Minibinder variants against methyltransferase-like protein 5

The target is methyltransferase-like protein 5 from Sulfolobaceae: MTPSYLASEIIWAAYLRGDIENKVVADLGCGTGKLCYGISILGGYCLCIDIDIESLKIAKEFFEEKELNVDVINADINYLQIKADTVIQNPPFGVVNKGADLLFLSKALDISKTVYSIHKSNEKSRELIYRLGNKKGFNVTILTQKFKMNAYYPWHKKRIHEFLVDIYLFSKSN

The starting binder is: MMVIIFDPKESNLKTLVELVRPYALRQEIKKIKVDGEDHYSLDVEVEKKSDAFMVMIIAADYTDNN

All structures and changes in binding described here are computed predictions rather than measurements.

The first variant combines F6→I in the binder's first strand with K33→Q in its second, and scores below the starting sequence. F6 rests against target Y130, V140 and I142, while K33 only grazes target E127. The variant has no reliable pose. Losing the aromatic ring is a plausible cause, but the two mutations are not separated.

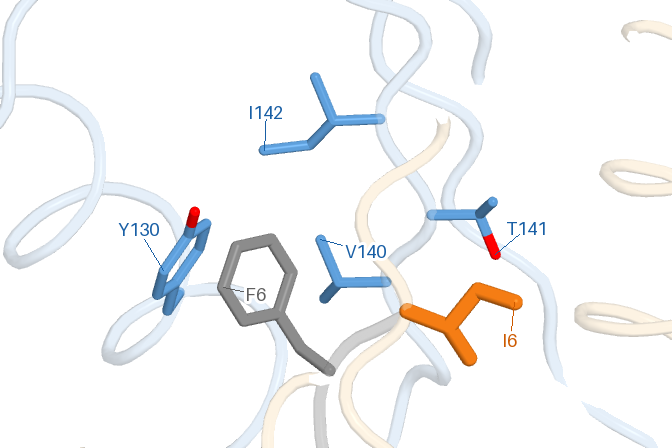
F6→I overlaid on the earlier pose, with the old side chain gray, the new one orange and target Y130, V140, T141 and I142 blue. In every panel, a dashed line is a polar contact in that particular model; the text goes by what most predictions agree on, which may be fewer bonds.

M2→D with I4→F, both in the first strand, underperforms in silico. Binder M2 and I4 form backbone hydrogen bonds with target T144 and I142, respectively, and M2 also leans on T144. The variant cannot be placed with confidence; either the new charge or the larger ring may disturb this strand pairing.

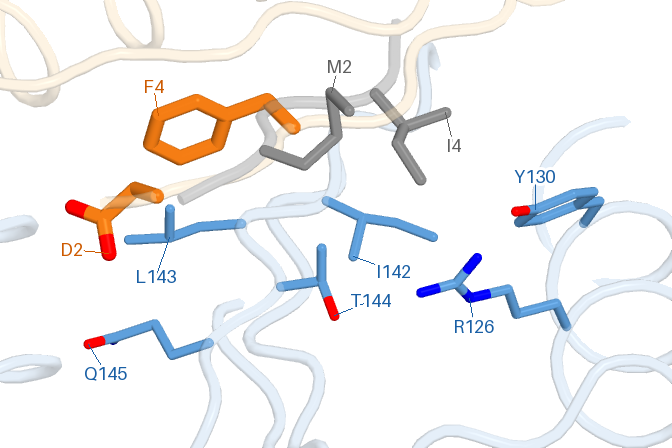
M2→D and I4→F overlaid on the earlier pose, near target R126, Y130 and I142 to Q145.

G36→Y in a loop and K49→Y in the second helix together score below the starting sequence. G36 has no stable target contact, whereas K49 forms a salt bridge with target E9. Tyrosine cannot preserve that charge pair, and replacing glycine may strain the loop, but the variant's pose is too uncertain to tell.

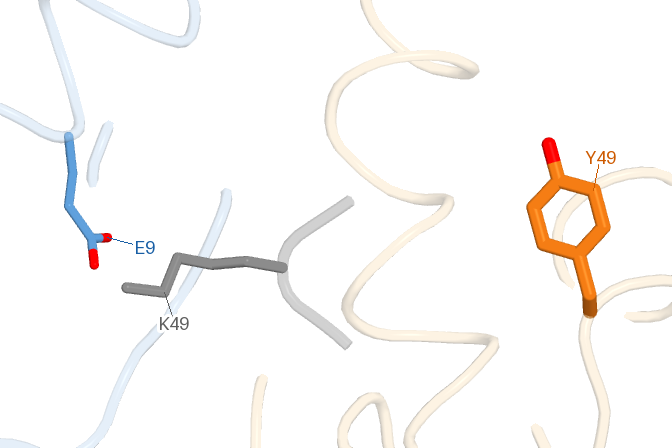
K49→Y overlaid on the earlier pose, beside target E9.

With F53→Y and A60→V in the second helix, the binder scores far above the starting sequence, and this variant becomes the parent sequence. Y53 keeps the ring's contacts with target W12, A13, L16 and L143 and adds a hydrogen bond to E9. V60 touches target R17 as well as the L169 that alanine reaches. Elsewhere, binder H39 and D64 gain hydrogen bonds to target Y130 and N139, while binder A52 and A59 lose contact with target L143 and T141. The hydroxyl, the fuller hydrophobic packing or both could explain the gain.

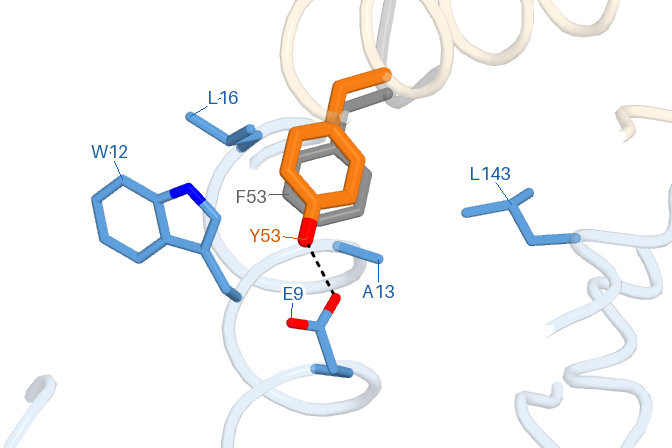
F53→Y among target E9, W12, A13, L16 and L143.

M2→H with T63→H scores about level with the parent sequence, which is retained. H2 keeps the backbone hydrogen bond to target T144, an interaction that needs no particular side chain. In the second helix, H63 still touches target N139 but loses threonine's backbone hydrogen bond to it, and binder D64 loses its bonds to target N139 and S171. The contacts do not explain why these losses are tolerated.

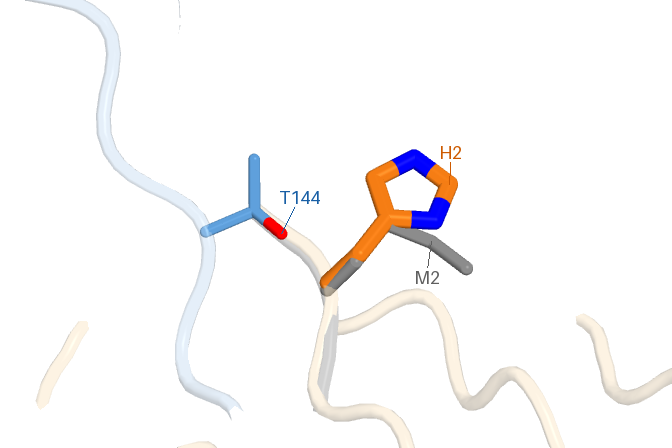
M2→H beside target T144.

V60→W underperforms the parent sequence by a wide margin in silico. Tryptophan still meets target R17 and L169, but the binder shifts and its D64 loses the hydrogen bond to target N139. The indole is probably too large for a space that accommodates valine.

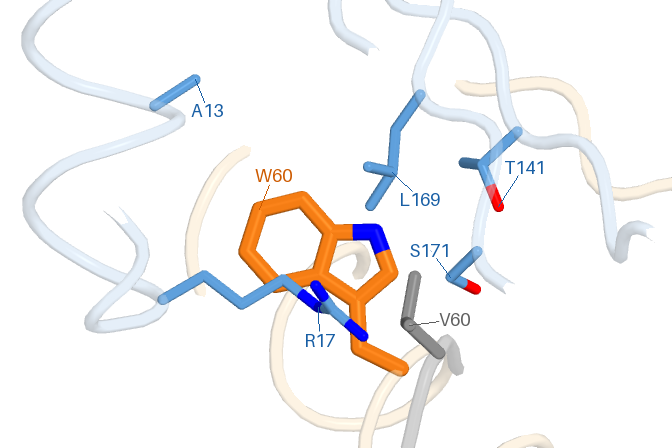
V60→W with target A13, R17, T141, L169 and S171.

I5→M, in the first strand, scores far below the parent sequence. Both side chains only brush target V140 and T141, so the contacts offer no explanation. The β-branched isoleucine may instead support the binder's own strand and fold.

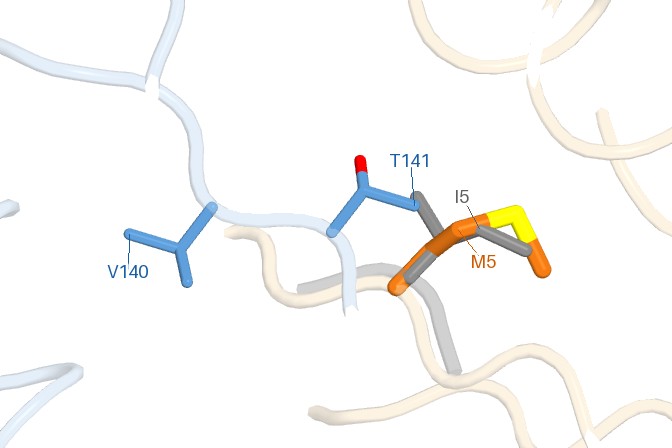
I5→M near target V140 and T141.

Pairing Y53→F with V60→S puts the variant far below the parent sequence in silico. F53 keeps the ring's packing but loses the hydrogen bond to target E9. S60 hydrogen-bonds to target R17 but no longer reaches L169. Binder A52 and I57 regain contacts with target L143 and R17, which apparently cannot offset the missing tyrosine hydroxyl, the small polar residue at 60, or both.

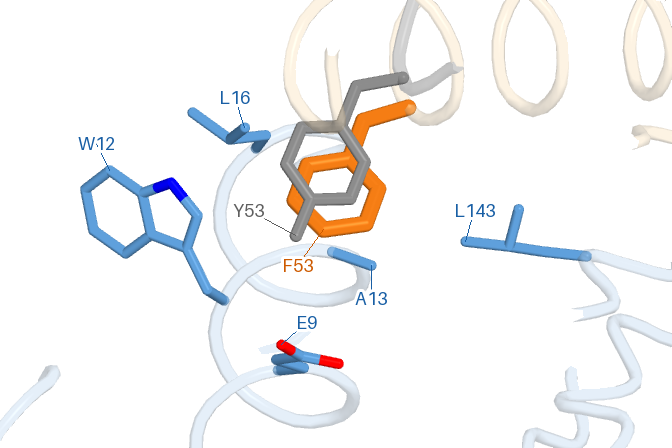
Y53→F with target E9, W12, A13, L16 and L143.

D64→P, near the end of the second helix, underperforms in silico. Aspartate hydrogen-bonds to target N139 and S171, while proline makes no lasting contact. Neighboring binder T63 also lets go of N139, although binder I57 picks up target R17. Proline removes the polar side chain and may distort the helix end as well.

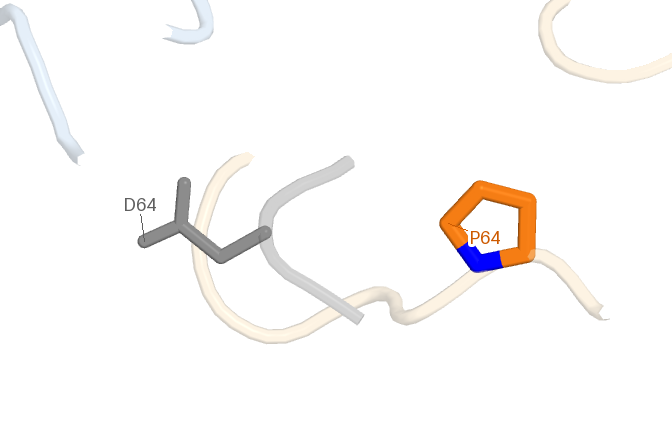
D64→P with the old binder overlaid on the new pose and no target residue near enough to draw.

The loop mutation D35→E scores far below the parent sequence. D35 lies against target R131, and no dependable pose emerges with glutamate. Since the charge is unchanged, side-chain length or aspartate's suitability for tight turns may be what matters.

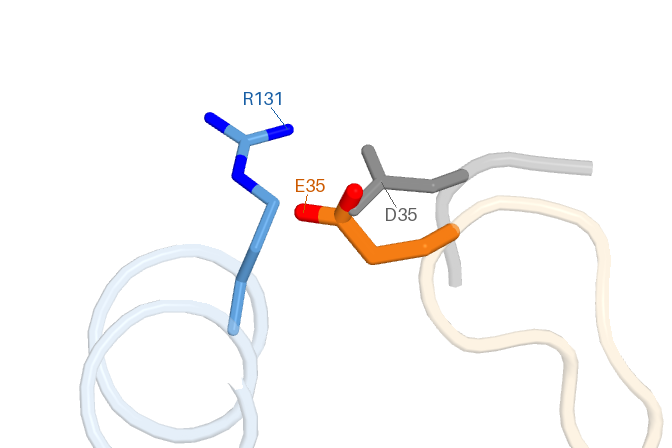
D35→E beside target R131.

A52→M, in the second helix, outperforms in silico and is carried forward into the new parent sequence. Alanine makes no consistent target contact here, whereas methionine reaches target L143, and binder V3 now meets that leucine too. The longer, flexible side chain likely fills out the hydrophobic packing around it.

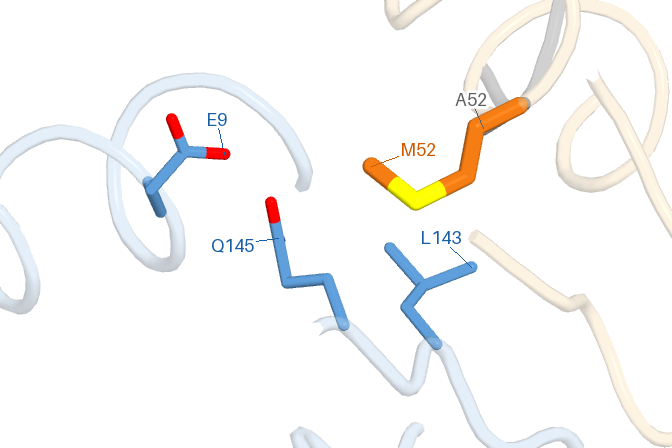
A52→M with target E9, L143 and Q145.

A variant with V3→S and D7→P, both in the first strand, scores far below the parent sequence. V3 sits against target L143, and D7 makes only glancing contact with target Y130. The variant's placement is unresolved. Serine gives up hydrophobic surface and proline can disrupt a strand, so either could be responsible.

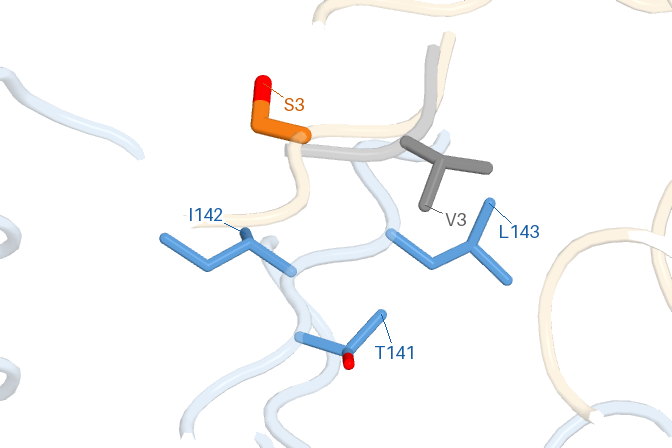
V3→S near target T141, I142 and L143.

V3→L scores on a par with the parent sequence and is not kept. Leucine retains the contact with target L143; binder Y53 loses its own contact there, while binder I4 gains packing against target I142. Position 3 seems to have room for a somewhat larger aliphatic residue.

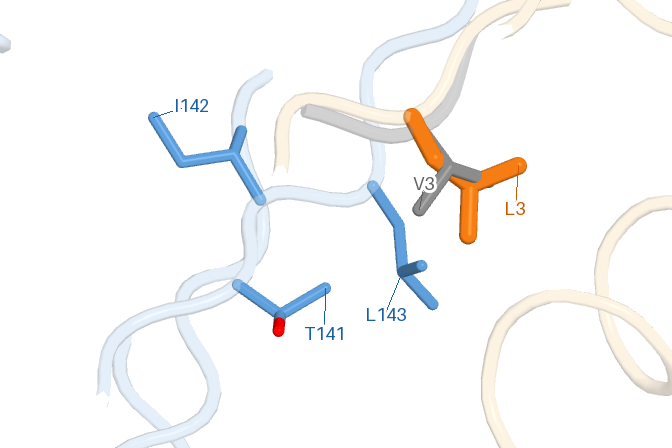
V3→L beside target T141, I142 and L143.

Together, V3→D and D64→N underperform heavily in silico. In the parent sequence, V3 touches target L143, and D64 hydrogen-bonds to target N139 and S171 and, backbone to backbone, to N174. The variant yields no trustworthy pose. A carboxylate beside the leucine looks more disruptive than an amide at 64, but neither is tested alone.

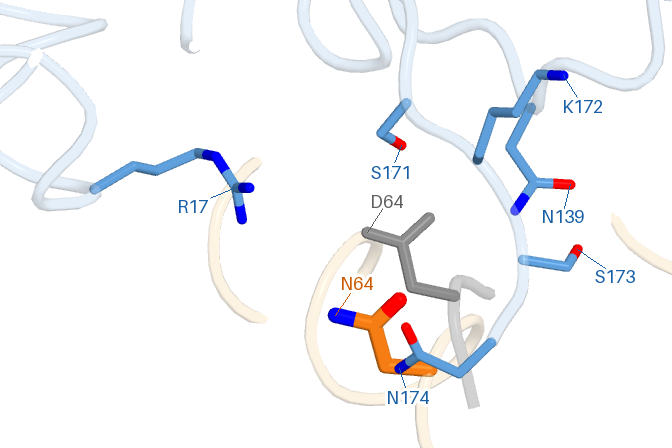
D64→N overlaid on the earlier pose, with target R17, N139 and S171 to N174.

Y53→F with T63→Q roughly ties the parent sequence in silico, and neither mutation is kept. F53 preserves the aromatic packing without the hydrogen bond to target E9, and Q63 touches target N139 without the backbone bond. Binder D64 gains a salt bridge to target R17, while binder V60 loses contact with target T141. Unless these changes mask its loss, the tyrosine hydroxyl appears dispensable, which points to position 60 as the likelier driver in the variants that change both 53 and 60.

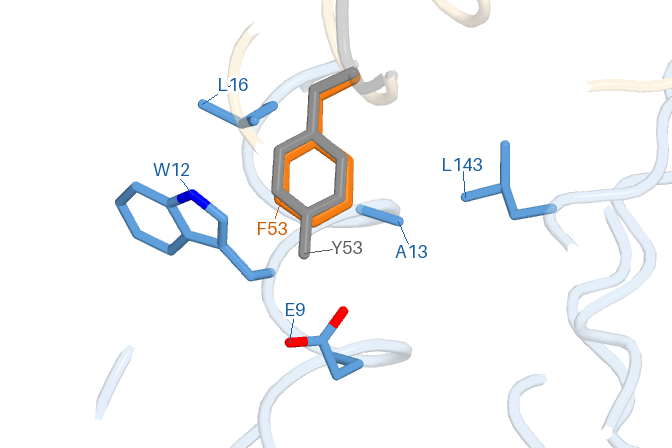
Y53→F among target E9, W12, A13, L16 and L143.

I5→S scores far below the parent sequence. Isoleucine only skims target V140 and T141, while S5 forms a backbone hydrogen bond with target I142. Binder V3 replaces M2 as the backbone partner of target T144 and leaves L143, and binder M1 pairs with target K146. The strand thus appears to slip by one residue. As with I5→M, the result suggests that isoleucine helps hold the strand in shape.

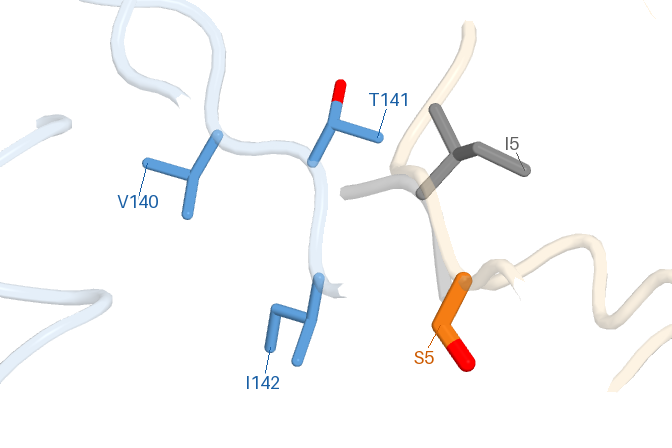
I5→S near target V140, T141 and I142.

The best design carries A52→M, F53→Y and A60→V and scores far above the starting binder, with a confidently predicted interface: MMVIIFDPKESNLKTLVELVRPYALRQEIKKIKVDGEDHYSLDVEVEKKSDMYMVMIIAVDYTDNN

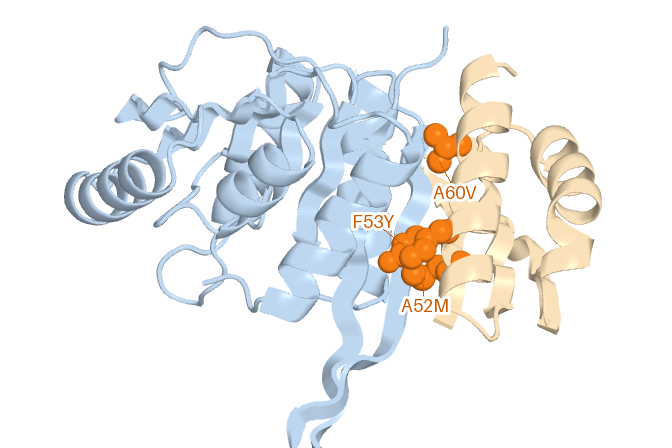
The final complex, with the target pale blue, the binder pale orange and the mutated side chains as orange spheres.

For this target, the predictions favor a binder strand that pairs through positions 2, 4 and 6 with the backbone of target T144, I142 and V140. That strand does best with valine or leucine at 3, isoleucine at 5 and F6 retained against target Y130. On the binder's second helix, they favor methionine at 52 against target L143, an aromatic ring at 53 against target W12, A13 and L16, and a medium-sized hydrophobic residue such as valine at 60 against target R17 and L169. Around this core, the better-scoring binders keep K49, D35 and D64 facing target E9, R131 and N139, respectively.

The predictions disfavor tryptophan at binder position 60, methionine or serine at 5, glutamate at 35 and proline at 64. Small polar or charged residues at 3 and serine at 60 also look unfavorable, though that evidence comes only from paired mutations.